A protein surface that mixes exposed hydrophobic side chains with charges of both signs is awkward to bind. A partner has to cover the greasy patches without stripping water from polar groups it cannot pair with. That was the problem facing an antibody Fv directed at a site, made largely of strands, on the CheW-like domain of the chemotaxis protein CheA from Cereibacter sphaeroides.

Target sequence: VLDGMVVDVGGQTMVVPVSAIVETLRPRPADIHVLGSGDQVVAIRGSLVPIVDCGSIFGFRAPVRSYEESVLLLVETARQKLCALVVDTIHDQRQVVIKGLENGYGRIPGVAAATILGDGRIALIIAPEEAVDIGTS

Starting Fv: VH: EVQLVQSGAEVKKPGSSVKVSCKASGYNFRYSGISWVRQAPGQGLEWMGEIDIENGVTYYAQKFQGRVTITADESTSTAYMELSSLRSEDTAVYYCARPRYGSTAILYWGQGTLVTVSS VL: NFMLTQPHSVSESPGKTVTISCTRSSGDVLIHSIQWYQQRPGSAPTTVIYRNIQRLSGVPDRFSGSIDSSSNSASLTISGLKTEDEADYYCQSGDGVRHVSVFGGGTKLTVL

Here is the predicted structure of the unmutated complex.
Amino acid sequence: VLDGMVVDVGGQTMVVPVSAIVETLRPRPADIHVLGSGDQVVAIRGSLVPIVDCGSIFGFRAPVRSYEESVLLLVETARQKLCALVVDTIHDQRQVVIKGLENGYGRIPGVAAATILGDGRIALIIAPEEAVDIGTS
Amino acid sequence: EVQLVQSGAEVKKPGSSVKVSCKASGYNFRYSGISWVRQAPGQGLEWMGEIDIENGVTYYAQKFQGRVTITADESTSTAYMELSSLRSEDTAVYYCARPRYGSTAILYWGQGTLVTVSS
Amino acid sequence: NFMLTQPHSVSESPGKTVTISCTRSSGDVLIHSIQWYQQRPGSAPTTVIYRNIQRLSGVPDRFSGSIDSSSNSASLTISGLKTEDEADYYCQSGDGVRHVSVFGGGTKLTVL
């Protein structure tokens, strides 16, 4: 059993472990900056925090260009290092039953497990630190 | 263990200033900010402001903008809140608090410092 | 900006269950999470719940947090009430982007 944030990413319902989330926020356009590398960051508490788009990582949609309609989930990767995972919306916060990804589905990068939602659909549980690693490599 | 130990009670005249200290221990002082919250007698909790120690950035509630100054000294792991132009309605217990890293959620509270403003 | 609204007082008998509500006037509680603090008379506040549902280490499991998206509210539920639970309870929420923190007006819990 896991306390999960049920989110939408590119039309797909996914779950993010609540314990991994430091803070949740809806950014303003003024807080988003583009570095010389082309990478996007969000200004939070005087720091520039890397943005990782979950839709892009999992191939569910093209990267968003404007995050003002999105929700950022701040996660801590290394001590005193934050990263912002982009999701489209938050549907709910509730307990979910963890299911393994066994029997031929194999390892899915950035995914820790699965769950079955109340409507019978299977939702993938994001592995936040791995998702960040994928998005920042 | 995380501890926030505040300076002792103070009695002040209207128009003066008070500076309350908050010494932190049991964690890396730069790792989190320090928030300041006050409570007038018989009243609720009121957020005053916060400092992010790593970046030195401060945030103040609009009500206190211009009268409050929050600072920190990393060498002594101590945060300070100074409130100027004191009035009788500033009589309150002043708390420092440590939020969760990256969040406004307070996890640990200081013991409080009573500041009495009387003529 | 926004306000947090709590009932002024609640009461219940030892061994029973009480629920204290906290309604956020604007901005989604799923994004702007609610914290809960307990303050016993003469004492500093202590943290009970953060991020809507998470108990701080050392807080008994008879304290729980929940949210109701349709009413944009959070609730603190205390089961198996003990006389030591008699205290003021404050909810708090913020906006991390705008760096704002706001407390509810507080709820006095009386255990009769």
């Amino acid at each position: 059993v896991l306390d999960g944030m049920v989110v939408d990413v590119g039309g797909q319902t996914m779950v993010v472990p609540v314990s991994a989330i430091v803070e949740t926020l809806r950014p303003r356009p003024a807080d988003i900056h583009v570095l010389g590398s082309g990478d996007q960051v969000v200004a939070i508490r005087g720091s520039l925090v890397p943005i990782v788009d979950c839709g892009s990582i999992f191939g569910f949609r093209a990267p968003v260009r404007s995050y003002e309609e999105s929700v950022l989930l701040l996660v801590e990767t290394a001590r005193q290092k934050l990263c912002a995972l982009v999701v489209d919306t938050i549907h709910d916060q509730r307990q979910v039953v963890i299911k393994g990804l066994e029997n031929g589905y194999g390892r899915i990068p950035g995914v820790a497990a699965a769950t079955i939602l109340g409507d019978g659909r299977i939702a993938l549980i994001i592995a936040p630190e791995e998702a960040v690693d994928i998005g920042t490599s | 263990e995380v501890q926030l130990v505040q300076s002792g009670a103070e009695v002040k005249k209207p128009g003066s200033s008070v500076k309350v200290s908050c010494k932190a221990s049991g964690y890396n002082f730069r790792y989190s900010g320090i928030s300041w919250v006050r409570q007038a007698p018989g009243q609720g909790l009121e957020w005053m402001g916060e400092i992010d120690i790593e970046n030195g950035v401060t945030y103040y509630a609009q009500k206190f903008q211009g009268r409050v100054t929050i600072t920190a000294d990393e060498s002594t792991s101590t945060a300070y809140m100074e409130l100027s132009s004191l009035r009788s309605e500033d009589t309150a217990v002043y708390y420092c608090a440590r939020p969760r890293y990256g969040s406004t959620a307070i996890l640990y509270w200081g013991q409080g410092t009573l500041v009495t403003v009387s003529s | 900006n926004f306000m947090l609204t709590q009932p002024h007082s609640v009461s219940e008998s030892p061994g029973k269950t009480v629920t204290i509500s906290c309604t956020r006037s604007s901005g989604d509680v799923l994004i702007h999470s609610i914290q809960w603090y307990q303050q016993r008379p003469g004492s500093a506040p202590t943290t009970v719940i953060y991020r809507n549902i998470q108990r701080l280490s050392g807080v008994p499991d008879r304290f729980s947090g929940s949210i109701d998206s349709s009413s944009n509210s959070a609730s603190l539920t205390i089961s198996g009430l003990k006389t030591e639970d008699e205290a003021d309870y404050y909810c708090q929420s913020g906006d991390g982007v705008r760096h704002v923190s706001v407390f509810g007006g507080g709820t006095k819990l009386t255990v009769l």

All structures and binding outcomes here were computed predictions, not laboratory measurements. HC and LC mark the antibody's heavy and light chain residues, unprefixed residues are the target's, and numbering runs sequentially along each chain. Each variant was built on, and compared with, the best design so far: the incumbent.

The variant HC N55L + LC I31L + LC V97W came out level with the start in predicted affinity. The tryptophan reached beyond the valine's partners, L25 and R28, to R26, P27, D31, V42 and I44. However, HC L55 gave up hydrogen bonds to S47 and the R45 backbone, and LC L31 lost touch with V71. Gains and losses may have cancelled, and the start remained the incumbent.

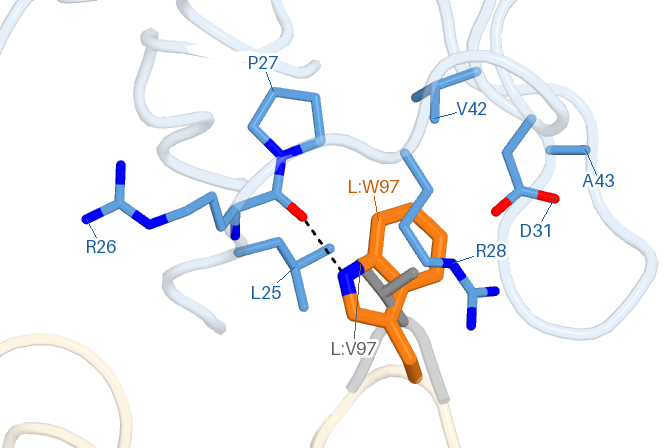
LC V97W beside L25, R26, P27 and R28, with the old side chain in gray, the new one in orange and target residues in blue. These views use one predicted model apiece and draw its polar contacts as dashes; some don't hold up in repeat predictions, and the text doesn't count them.

Following HC D52V, the binder was predicted to hold the target more tightly, and it became the incumbent. The aspartate, in the second heavy chain loop, had only grazed R45 despite its opposite charge. Valine rested against that arginine, and HC Y59 joined it. With HC E50 available to pair with the charge, nonpolar contact was probably more useful than another acid.

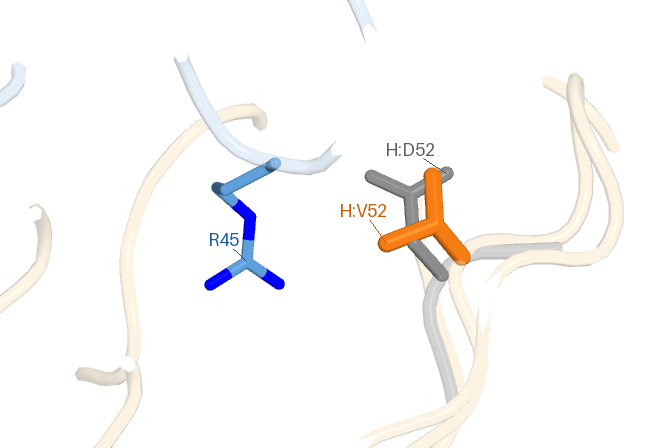
HC D52V next to R45.

Taken together, HC V52Y + HC Y101M + LC I31N appeared to disfavor modelled binding strongly. In the third heavy chain loop, HC M101 kept contact with E76 and L82 but lost the tyrosine's packing and hydrogen bond at Q80, while HC Y31 let go of E76 and Q80. LC N31 traded packing against T24 and L25 for a backbone hydrogen bond to T24. A new hydrogen bond from HC Y52 to R45 evidently could not compensate.

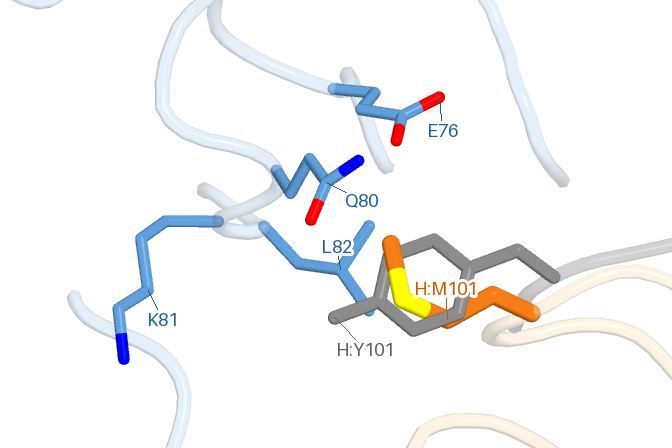
HC Y101M with E76, Q80, K81 and L82.

Computationally, the binder carrying LC L30Y + LC G96D + LC V97D bound far less well than the incumbent. The tyrosine retained the leucine's contacts with I90 and D92 and added a hydrogen bond to D92. The aspartates, in the third light chain loop, hardly reached R26 and R28, and the valine's packing against L25 and R28 disappeared. Unpaired acids near hydrophobic L25 may have been costly, though no single substitution could be blamed.

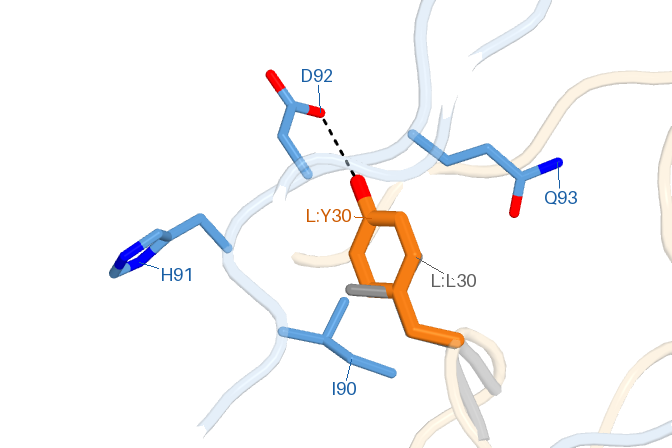
LC L30Y alongside I90, H91, D92 and Q93.

When HC Y31R was introduced, predicted binding was essentially unchanged, so the tyrosine stayed. It had hydrogen-bonded to E76 and leaned on E76 and Q80. Arginine engaged the same pair, forming a salt bridge with E76 and a hydrogen bond with Q80, which suggested two comparable ways to serve this polar patch.

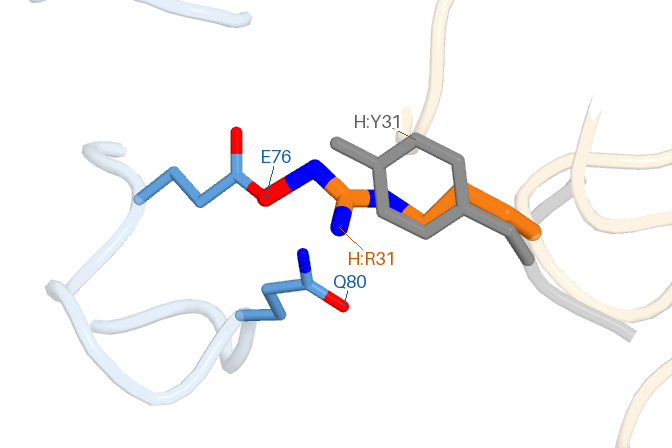
HC Y31R facing E76 and Q80.

The variant HC V52I + LC I53V + LC H99D gave about the same predicted affinity and was not kept. LC D99 replaced the histidine's packing against R45 with a salt bridge, but HC I52 lost most of the valine's contact with that arginine, possibly offsetting it. LC V53 still touched D3, though no longer Q93.

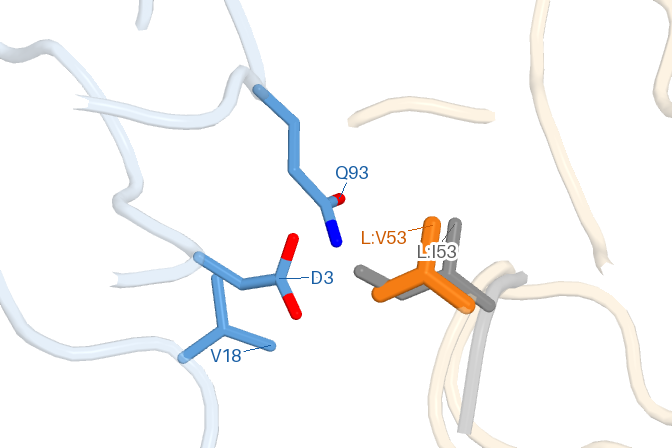
LC I53V near D3, V18 and Q93.

Following LC G96I, the binder was expected to bind slightly more tightly, and the substitution was carried forward. Glycine, lacking a side chain, had scarcely met E23, L25 and R45, whereas isoleucine packed against all three, apparently filling spare room. HC S103 and HC T104 also gained contacts with E23.

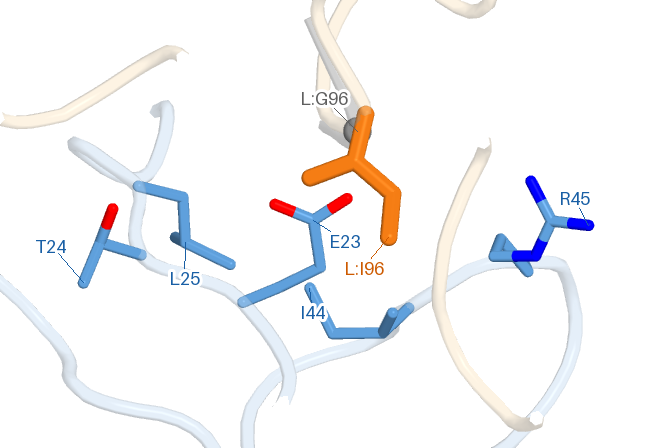
LC G96I among E23, T24, L25, I44 and R45.

As a set, LC H32L + LC I53N + LC I96K appeared to disfavor predicted binding severely. In the incumbent, LC H32 had brushed T24, LC I53 had touched D3, and LC I96 had nestled against E23, L25 and R45. The variant could not be placed reliably on the target, so its contacts offered no explanation. Repulsion between the lysine and R45 was only one possibility.

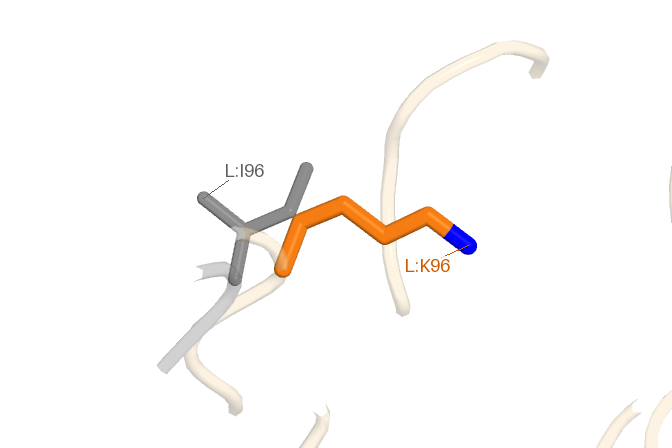
LC I96K, with the old binder laid onto the new pose and no target residue close enough to draw.

The binder carrying only LC I53V was computed to bind comparably to the incumbent, which stayed in place. Both side chains, in the second light chain loop, lay against D3, so isoleucine's extra carbon seemed to contribute little.

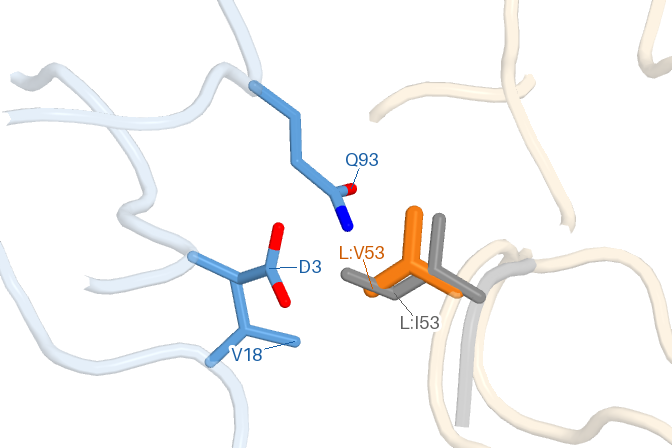
LC I53V with D3, V18 and Q93 around it.

When LC L30M was introduced, modelled binding weakened. Methionine met I90 and D92 just as leucine had, so the local contacts did not explain the drop. A branched, less flexible side chain may have fitted this strand better.

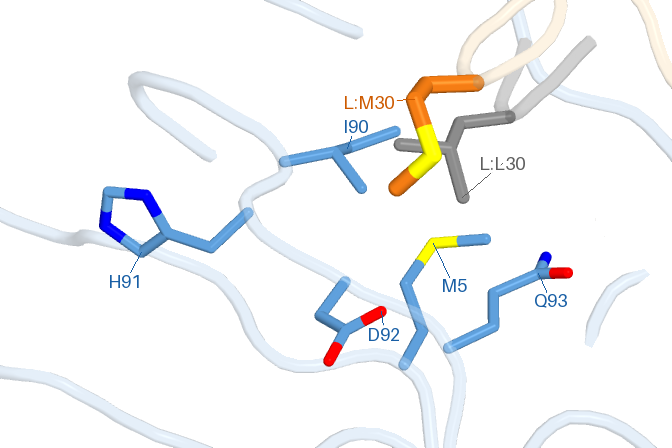
LC L30M beside M5, I90, D92 and Q93.

The variant HC N55H + HC R100F + LC N52Q lost predicted affinity. Each substitution exchanged hydrogen bonding for simple packing. HC N55 had bonded to the backbone of R45 and G46, HC R100 to that of I21 and V22, and LC N52 to Q93. Their replacements merely rested on G46 and S47, on V22 and on Q93, respectively, perhaps leaving polar groups covered but unpaired.

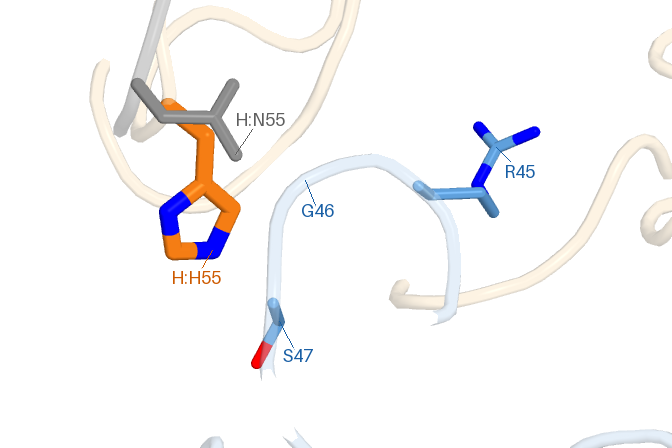
HC N55H at R45, G46 and S47.

Following HC N28D + HC Y101D + LC L30I, the binder was predicted to bind less tightly. HC D101 surrendered the tyrosine's contacts with Q80 and L82 and set a negative charge beside E76, a plausible cause, though it was not tested alone. HC D28 lost a faint contact with Q80, while LC I30 kept I90 and D92 and added Q93.

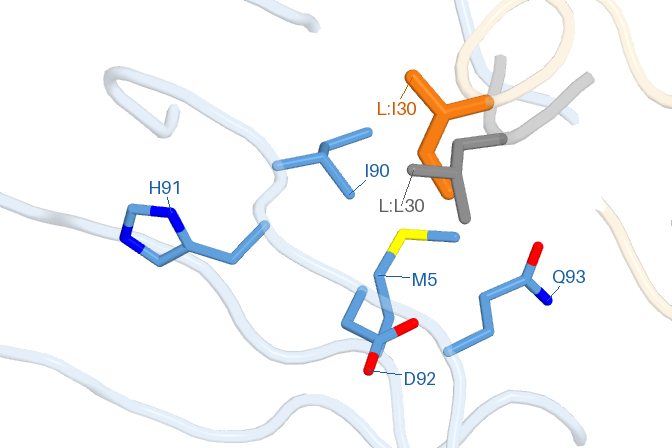
LC L30I near M5, I90, D92 and Q93.

Taken on its own, HC R100Y appeared to disfavor binding in the prediction. The ring lay on V22 without replacing the arginine's hydrogen bonds to the I21 and V22 backbone. HC S103 and HC T104 also lost their hold on E23, as they had in the variant containing phenylalanine here. Arginine may therefore have both paired with backbone carbonyls and positioned its own loop.

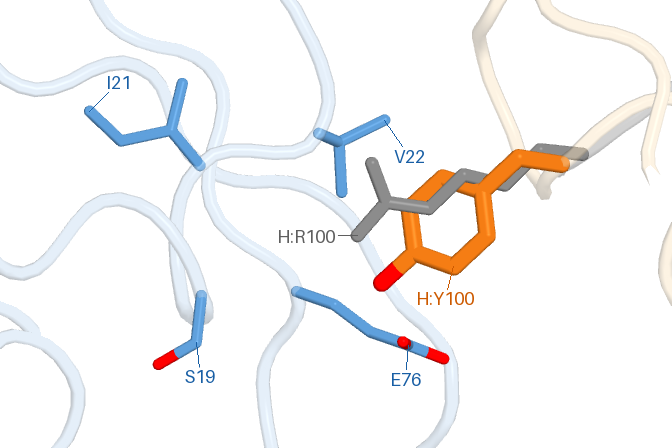
HC R100Y with S19, I21, V22 and E76.

Computationally, the binder carrying LC V97D bound about as well as the incumbent, and valine was retained. Packing against L25 and R28 gave way to a backbone hydrogen bond with R28. This tolerance hinted that the earlier steep loss involving LC V97D owed more to its companions or to the combination, although the incumbent had since changed.

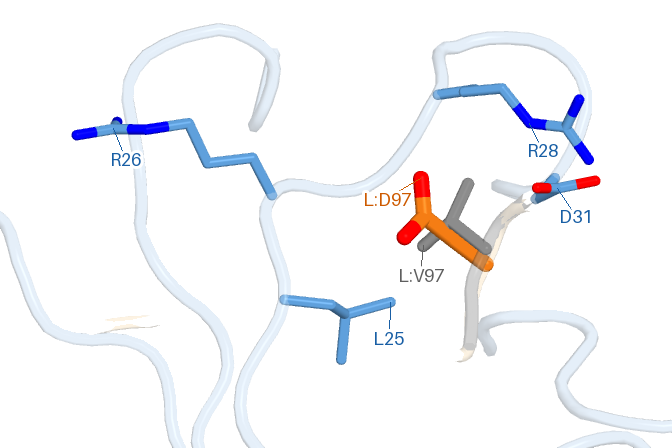
LC V97D beside L25, R26, R28 and D31.

When LC I53V + LC Q54L + LC R98E was introduced, predicted binding improved, making a new incumbent. Leucine settled onto V18 and S19, which glutamine had only skimmed. LC R98 had made no lasting contact, and its replacement just reached R28, perhaps improving the charge balance. LC V53 still touched D3 and had been neutral alone, so the gain probably came from one or both of the others.

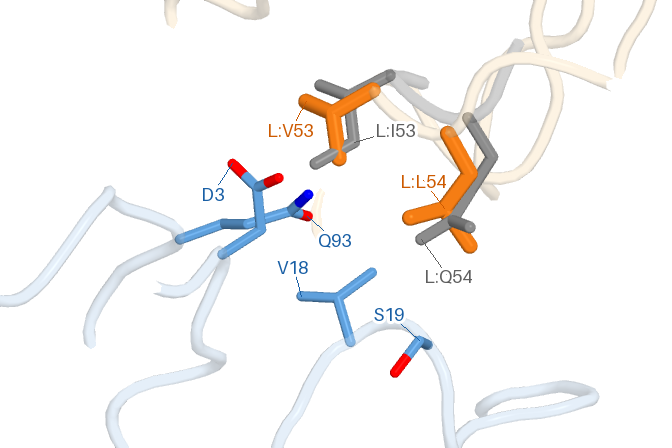
LC I53V + LC Q54L with D3, V18, S19 and Q93.

That variant was the best overall, predicted to bind far better than the start and with a confidently modelled interface. It carried HC D52V + LC I53V + LC Q54L + LC G96I + LC R98E.

Final Fv: VH: EVQLVQSGAEVKKPGSSVKVSCKASGYNFRYSGISWVRQAPGQGLEWMGEIVIENGVTYYAQKFQGRVTITADESTSTAYMELSSLRSEDTAVYYCARPRYGSTAILYWGQGTLVTVSS VL: NFMLTQPHSVSESPGKTVTISCTRSSGDVLIHSIQWYQQRPGSAPTTVIYRNVLRLSGVPDRFSGSIDSSSNSASLTISGLKTEDEADYYCQSGDIVEHVSVFGGGTKLTVL

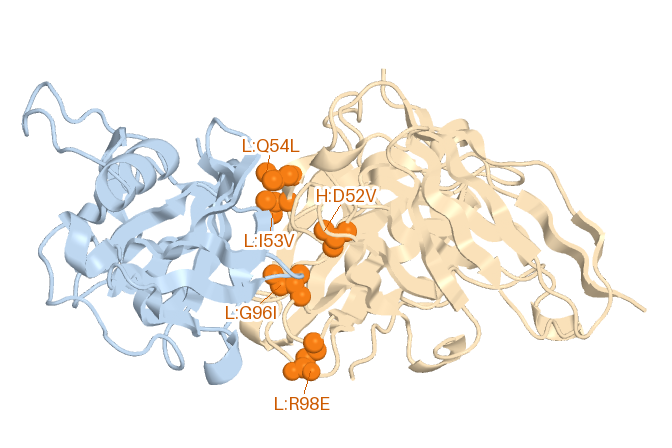
The whole final complex, with the target in pale blue, the binder in pale orange and side chains that differ from the start as orange spheres.

For this target, the predictions favored aliphatic packing alongside intact polar anchors. Around R45, that meant valine at HC 52 and tyrosine at HC 59, with HC E50 supplying the salt bridge. Isoleucine at LC 96 covered E23 and L25 for a slight gain, leucine at LC 30 suited I90 and D92 better than methionine, and leucine at LC 54 covered V18 as part of a favorable combination. The anchors were side chains that hydrogen-bonded to target backbone: HC R100 near I21 and, on evidence from combined substitutions only, HC N55 at R45 and G46 and HC Y101 at Q80.

There was latitude for tyrosine or arginine at HC 31, isoleucine or valine at LC 53, and valine or aspartate at LC 97. The predictions argued against an aromatic ring at HC 100 and, less directly, against a charge at LC 96 or replacing HC Y101, for instance with an acid beside E76.